# Nanobody variants against Candida glutathione peroxidase

The target was glutathione peroxidase from Candida.

Target sequence: MSESTDSKTTTIASHTLRDPLHLSPPPPSTSIYNFSLPDADNHLIDFTQFHNKVLLIVNVASLCGFTPQYHELQQLYDKYHAKGLEILGFPCNQFGNQEPQSDHKIASQCRRDFGVKFPIMKKTKVNGEDQSALYQFLKDAKCGMFGFKGVRWNFEKFIINRKGDVVARFDSWITPSQFDGFIQKLLDEGEES

Starting nanobody, numbered sequentially along the chain: QVQLVETGGGLVQPGGSLRLSCTASGFTFSKYALHWVRQAPGKGLEWLSSISPNGGMTSYADSVKGRFTISRDNAKNTLYLQMNSLQPDDTAVYFCARLGLTLDGDVDIHWGQGTQVTVSS

Co-folded model of the target and the binder:
């Protein structure tokens, strides 16, 4: 009988891989539903409309080598939007100047070149002193993945369940097709409770 | 069943080069980012490099930047690591890794048995 299995699997629970430098809890009264933020055309998107929906928030850039993920994100949107998934794309120019265009041109390009039908928001800073309050809230709720130092880049994803809890953060290397089943689970859980 | 098999390790003199290969099966190779990590004797795992599913993005740890090159051939389901200017501190077992997710959103790491690289005069 041959010795067939040389590959190994190690499961790392995301909640046990906390960043030891995560020093400040989020303010107790802050809720994702307290945000109201402009889309690329300066129309305010009031987050109260996302009650009882699963929300996927992703920072994006049109000049990034991860742009194939736009198509995968759109596939998730097509599959799950009617079932309660919403996706918000936040263009960001902080990683290698890969999103230099105006807000209107960014939205037009996403629709034309990548077939995006989910909302594209106004260009946003995700790090630094002037970062979006939304991104501060998201990062306070979930640390980045342990064990892989260095790359924080375009196409990081934050997943919010139907109750408004930030339940996952996936870095650039985790593709949307990999968390399809996780999205389906979240959509099913909230619907049954 | 995810399988990853690393090959190409061996004994090499300081300043030498090696090319590692990782042959994959049991998943759609072209849909996953892939990674090289290593474990030196008595040490924990050290991330070295990552490559996107289509190969359009690569990233390197500072310790190997400029000396190591990650690449992939999706037609052959194979990941590569070209290692140049090897030093004694590069002595380790080298693993290729694929990240997946559980339905609970936890990270699953799949890796092979590893291949030994020894840099010694």
């Amino acid at each position: 009988m041959s010795e067939s299995t040389d590959s190994k699997t190690t499961t790392i629970a995301s909640h046990t891989l906390r960043d030891p430098l995560h020093l400040s809890p989020p303010p107790p009264s802050t809720s994702i539903y307290n945000f109201s933020l402009p889309d690329a055309d300066n129309h305010l998107i009031d987050f109260t409309q996302f009650h009882n929906k699963v929300l996927l928030i992703v920072n994006v850039a049109s000049l990034c080598g991860f742009t194939p993920q736009y198509h995968e994100l759109q596939q998730l949107y097509d599959k799950y939007h009617a079932k309660g998934l919403e996706i918000l794309g936040f263009p960001c120019n902080q990683f290698g100047n890969q999103e230099p265009q105006s807000d209107h041109k960014i939205a037009s390009q996403c629709r034309r070149d990548f077939g995006v039908k989910f909302p594209i928001m106004k260009k946003t800073k995700v790090n630094g002193e002037d970062q979006s309050a939304l991104y501060q809230f998201l990062k306070d709720a979930k640390c980045g993945m342990f064990g892989f130092k260095g790359v924080r880049w375009n196409f990081e994803k934050f997943i919010i369940n139907r109750k408004g809890d930030v339940v996952a953060r996936f870095d650039s290397w985790i593709t949307p097709s990999q968390f399809d089943g996780f999205i389906q689970k979240l959509l099913d859980e909230g619907e049954e409770s | 069943q995810v399988q990853l098999v690393e090959t190409g390790g061996g004994l090499v003199q300081p300043g030498g080069s090696l090319r590692l290969s990782c042959t994959a099966s049991g998943f759609t190779f072209s849909k996953y980012a892939l990674h090289w990590v290593r474990q030196a004797p008595g040490k924990g795992l050290e991330w070295l490099s990552s490559i996107s599913p289509n190969g359009g993005m690569t990233s390197y740890a500072d310790s190997v930047k400029g000396r190591f090159t990650i690449s992939r051939d999706n037609a052959k389901n194979t990941l590569y690591l070209q290692m140049n200017s090897l030093q004694p501190d590069d002595t380790a077992v080298y693993f290729c890794a694929r990240l997946g997710l559980t339905l609970d959103g936890d990270v699953d790491i799949h890796w092979g048995q590893g291949t030994q690289v020894t840099v010694s005069s």

All structures and binding changes were computed predictions, not measurements.

## CDR2 and CDR3 across the target surface

In trial 1, the S52T/L99F/L101W/D106N mutant was predicted to bind about as well as its parent, the starting nanobody. It docked differently: binder residues 99 and 101 left target I174 and its neighbors for the region around target G144, and N106 lacked the aspartate's hydrogen bond to target S14. The new contacts may have offset the lost ones, and the parent was kept.

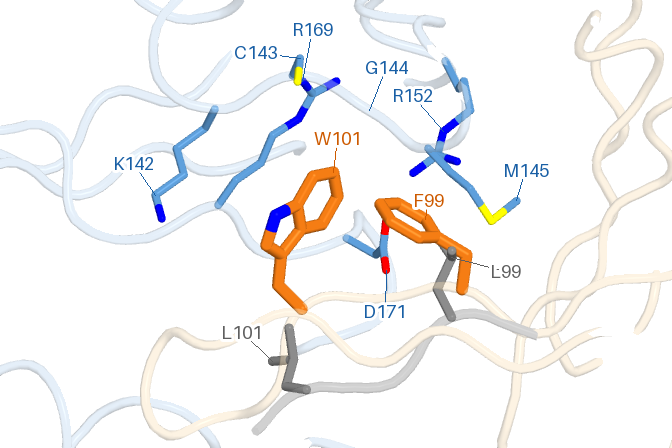
L101W and L99F near target G144, M145, R169 and D171, with the parent overlaid on the new pose, old side chains in gray, new ones in orange and target residues in blue. Here and below, any dashes link polar atoms that lie close in one sampled model; the text follows the consensus of the predictions, so the two can differ.

In trial 2, predicted binding under M57V/L99I/V107I/H110Y was impaired. The parent's M57 had rested against target G65, F66, W153 and W173, and its H110 had hydrogen-bonded to target T9. The variant could not be placed reliably, so contacts did not explain the loss.

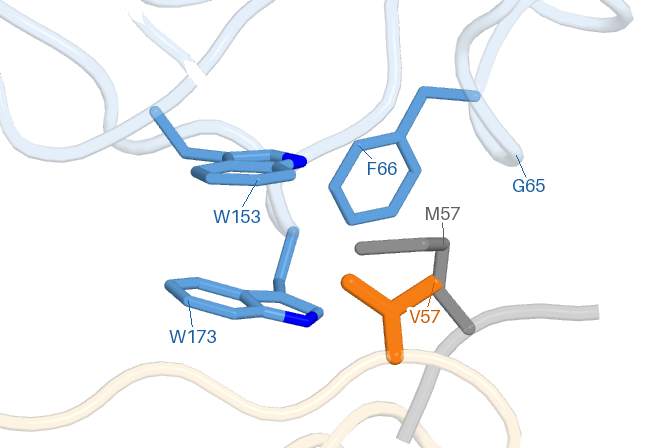
M57V beside target G65, F66, W153 and W173.

Following M57H/S59W/L103Y/D104Y in trial 3, the modelled complex was less stable. Its geometry was uncertain, but tyrosine could not reproduce the salt bridge from binder D104 to target K185. Tryptophan may also have been too large where binder S59 had met target W173.

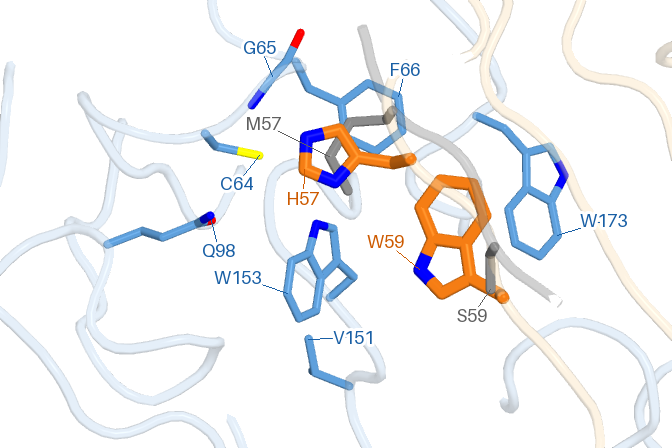
M57H and S59W near target F66, W153 and W173.

## CDR3 at the target's N-terminal segment and hydrophobic patch

The net result of D108V/I109L in trial 4 was improved predicted binding. Binder residue 108 exchanged a hydrogen bond to target T11 for packing against target T9 and T11. Binder L109 kept the backbone hydrogen bond to target T10 and lay against both T10 and I12. Threonine carries a methyl group as well as a hydroxyl, which may explain why this stretch suited nonpolar partners. The variant became the parent.

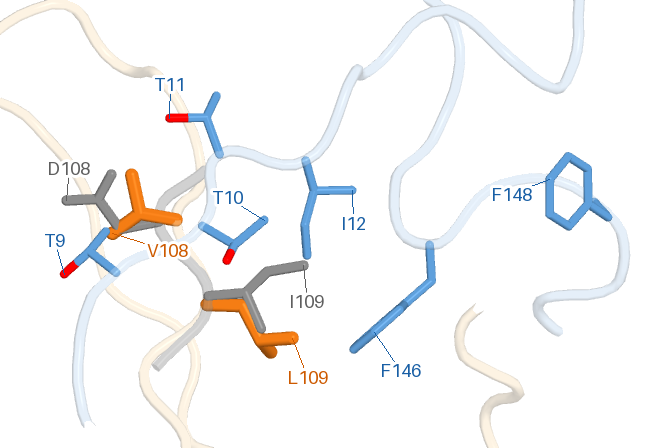
D108V and I109L along target T9, T10, T11 and I12.

In trial 5, the L99Q/L101V/D104N variant's predicted affinity increased greatly. Binder Q99 gained a hydrogen bond to target D171, while N104 held target K185 by a hydrogen bond instead of a salt bridge. Although shorter than leucine, binder V101 reached target I174 and Q178 as well as F170 and F179. The pose shifted, breaking backbone hydrogen bonds to target T10 and I12. A closer fit on the hydrophobic patch may have outweighed that cost, though no swap was isolated. All three were carried forward.

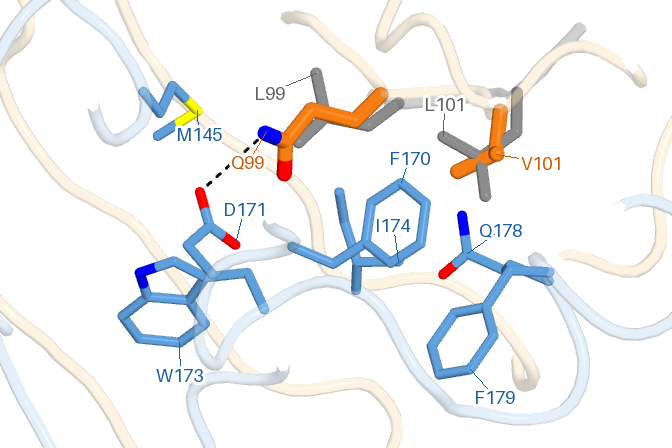
L99Q and L101V among target F170, D171, I174, Q178 and F179.

## The surface from target W173 to K185

Trial 6 tested K31N/S52A/S59I, which was predicted to worsen binding. Binder A52 still touched target W173 but lost the serine's contact with F66, and binder M57 left target G65 as the pose moved. A looser hold on this target loop was a plausible cause.

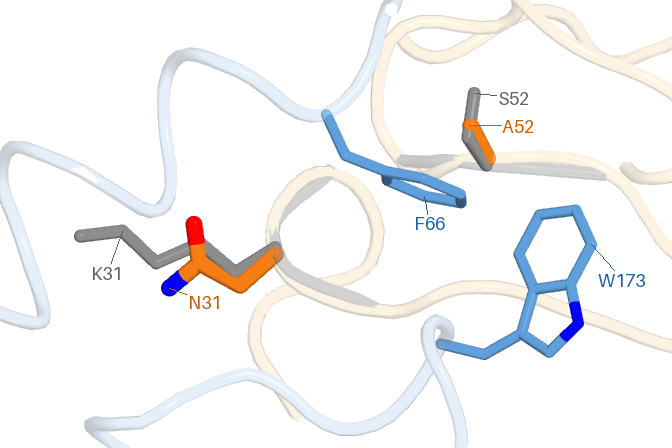
S52A and K31N with target F66 and W173, the parent overlaid on the new pose.

In trial 7, the M57V/Q99E/N104D mutant was expected to bind much as the parent did. Binder D104 restored the salt bridge to target K185, whereas E99 replaced the hydrogen bond to target D171 with a nearby like charge. The shorter binder V57 no longer reached target W153. These effects may have cancelled, and the parent was retained.

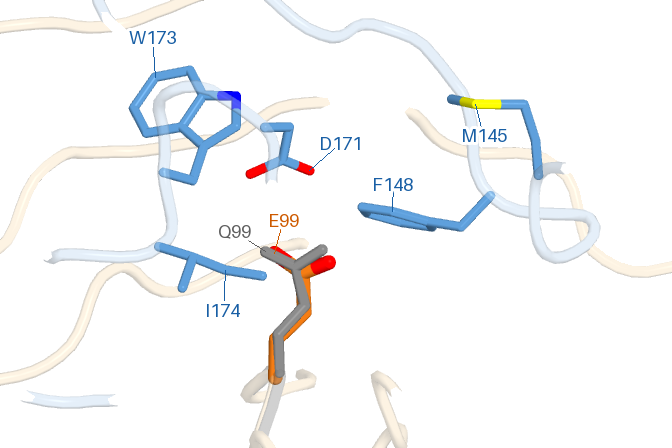
Q99E near target M145, D171 and I174.

In trial 8, computed binding under A33V/M57V/V101E/G105L was severely impaired. No dependable pose emerged. Since M57V had been tolerated in trial 7, likelier causes were the charge at binder position 101, which had faced target F170, I174 and F179, or the added bulk at binder positions 33 and 105.

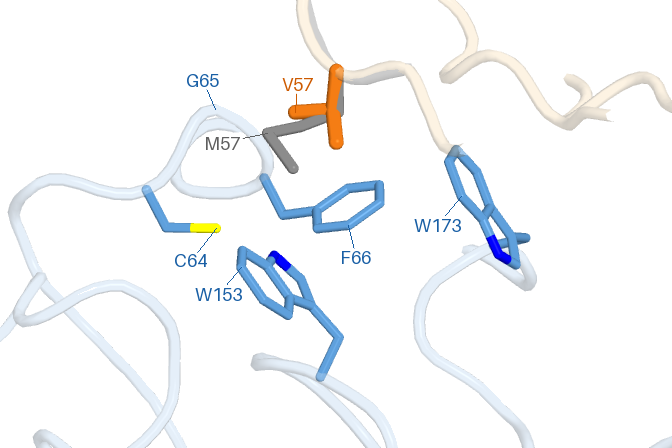
M57V near target G65, F66, W153 and W173, with the variant overlaid on the parent's pose.

Following Y32G/S50D/V101P/N104L in trial 9, the complex was predicted to be far less stable. Its arrangement was unresolved. The swaps removed the binder ring that had met target Q178 and the polar partner of target K185, put a charge where serine had touched target W173, and constrained the CDR3 backbone. Any of these could have contributed.

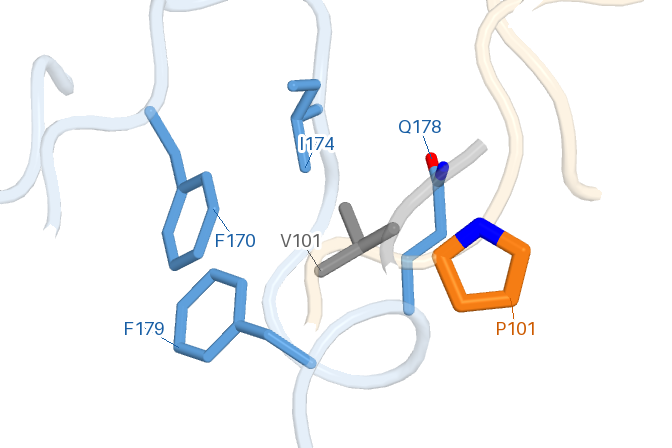
V101P against target F170, I174, Q178 and F179, with the variant overlaid on the parent's pose.

The result of Y32N/I51L/S59G/V101E in trial 10 was much poorer predicted binding. The nanobody again had no reliable placement. V101E recurred from trial 8, consistent with a cost for burying a carboxylate in the hydrophobic patch, although other swaps accompanied it both times.

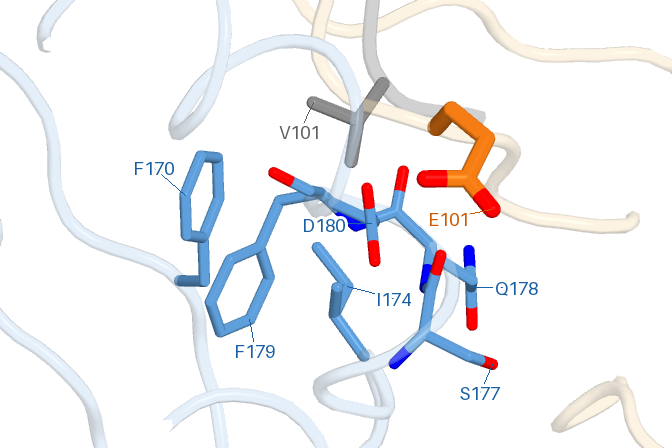
V101E near target F170, I174, F179 and D180, with the variant overlaid on the parent's pose.

In trial 11, the M57V/Q99L/G100L/N104D variant's computed affinity increased. Binder L99 gave up the hydrogen bond to target D171 and settled against target M145 and I174, while L100 reached target M1, which glycine had not. The salt bridge to target K185 returned, and binder S52 left target W173 in the shifted pose. Trial 7 had shared M57V and N104D, so the advantage over that variant pointed to the leucines, possibly through added nonpolar packing. This variant became the parent.

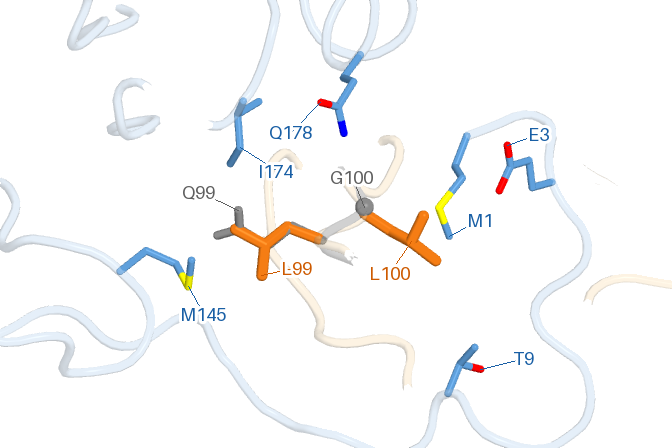
Q99L and G100L near target M1, M145, I174 and Q178, with the previous parent overlaid on the new pose.

Trial 12 examined K31N/T102F, which was predicted to worsen binding sharply. The original residues had only grazed target T175 and F182, respectively, so local contacts explained little. The pose changed, however: binder A33 and S50 left target W173, binder W47, L99 and L109 moved onto it, and binder Y32 lost target Q178.

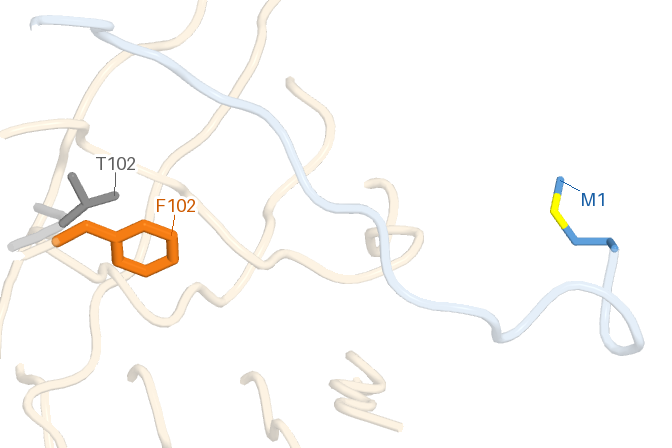
T102F with target M1.

In trial 13, the S50L/S59W/V107F mutant was expected to bind far less avidly than the parent. Binder F107 added contacts with target L17 and M145, but binder V101 lost target I174. Binder W59 lay against target R152 and W153 instead of W173, which binder V57 also lost. The larger side chains may have displaced their neighbors from better contacts.

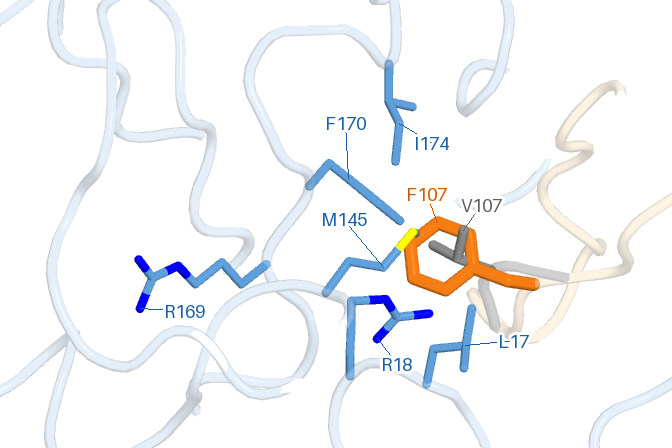
V107F among target L17, M145, F170 and I174.

## The end of CDR3 and the edges of the interface

In trial 14, predicted binding under L34M/P53D/V108K/H110Y was strongly impaired. Binder K108 and Y110 lay against target T11 and T9, and neither M34 nor D53 made steady contact. As in trial 12, binder Y32 and A33 left target Q178 and W173, suggesting that the cost came from a change in seating.

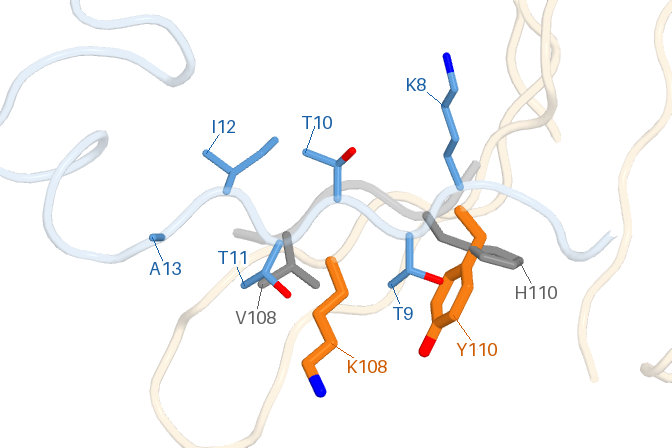
V108K and H110Y along target K8 to A13.

Following Y32L/G105L/V107T/H110R in trial 15, the modelled complex was much less stable. Without a trustworthy pose, the cause remained open. One possibility was the hydroxyl introduced at binder position 107, where valine had rested on the nonpolar target F170 and I174.

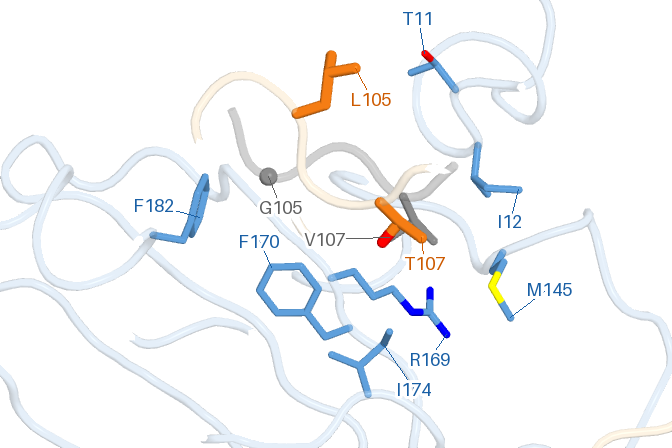
V107T and G105L near target F170, I174 and F182.

The outcome of L99A/L109I in trial 16 was poorer predicted binding. Binder A99 kept the backbone hydrogen bond to target Q178 but lost the leucine's contacts with target M145 and I174. Binder I109 reached M145 in the shifted pose, apparently without making up the difference.

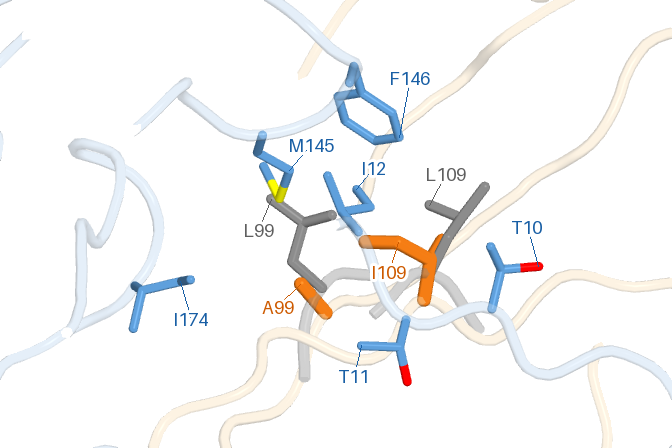
L109I and L99A near target I12, M145, F146 and I174.

In trial 17, the F27R/I51F/L100D/L109K variant's predicted affinity decreased steeply. Binder D100 lost the contact with target M1, and K109 drifted from the target's N-terminal segment to brush F146. Binder residue 27 made no steady target contact before or after, so any effect there was probably indirect, perhaps through the shape of CDR1.

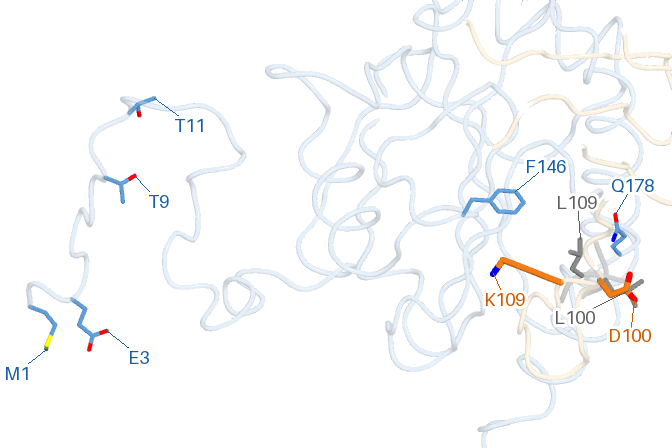
L109K and L100D near target M1, T9, T11 and F146.

Trial 18 tested V108D/L109I, which was predicted to worsen binding greatly. Reversing the swaps of trial 4 restored hydrogen bonds to target T11 and T10, but binder Y32 lost target Q178, and binder A33 and V57 lost target W173. The V108/L109 pair was thus favored in two backgrounds, here possibly because it preserved the seating of CDR1 and CDR2.

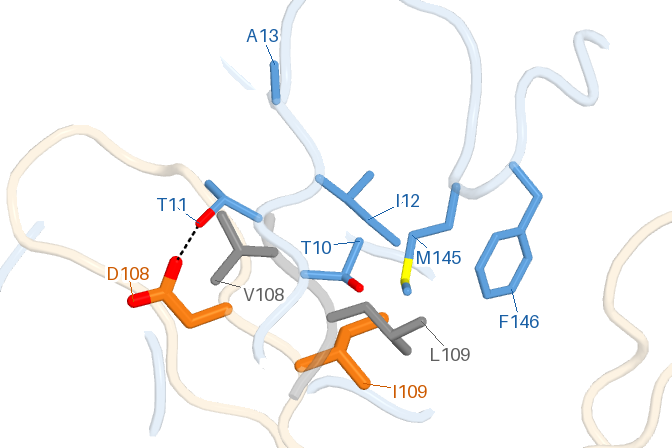
V108D and L109I beside target T10, T11, I12 and F146.

## The whole interface

The best design was that of trial 11, which differed from the start by M57V/G100L/L101V/D108V/I109L. It was predicted to bind far better than the start, with moderate confidence in the modelled interface.

Final sequence: QVQLVETGGGLVQPGGSLRLSCTASGFTFSKYALHWVRQAPGKGLEWLSSISPNGGVTSYADSVKGRFTISRDNAKNTLYLQMNSLQPDDTAVYFCARLLVTLDGDVVLHWGQGTQVTVSS

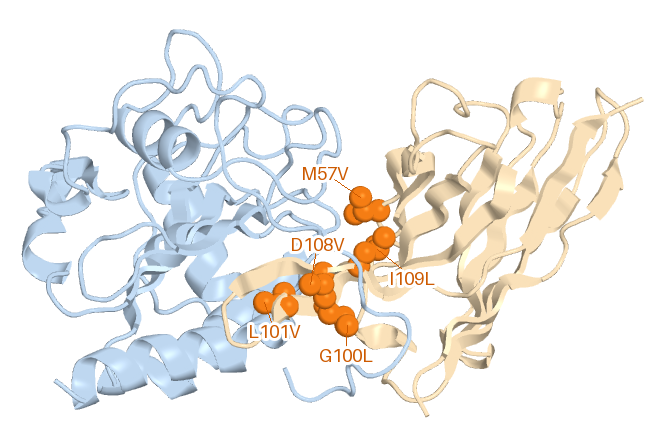
The final complex, with the target in pale blue, the binder in pale orange and side chains that differ from the start as orange spheres.

The predictions favored aliphatic CDR3 side chains on the target's hydrophobic patch: leucine at binder position 99 against M145 and I174, and valines at 101 and 107 against F170 and I174. Glutamine was also accommodated at 99. Leucine at binder position 100 and the V108/L109 pair were favored near the target's N-terminal segment, as was aspartate or asparagine at 104 opposite target K185. Around target W173 and F66, the preferred binder surface combined H35 with the compact A33, S50, S52, V57 and S59, while binder Y32 covered target Q178.

Because swaps always came in groups, the cautions are inferences. The predictions argued against bulk at binder positions 50, 59 and 105, charge at 100 or 101, truncation of 99 to alanine, and loss of the tyrosine at 32. They also disfavored peripheral swaps that drew CDR1 away from target W173 and Q178, even when those swaps added hydrogen bonds elsewhere.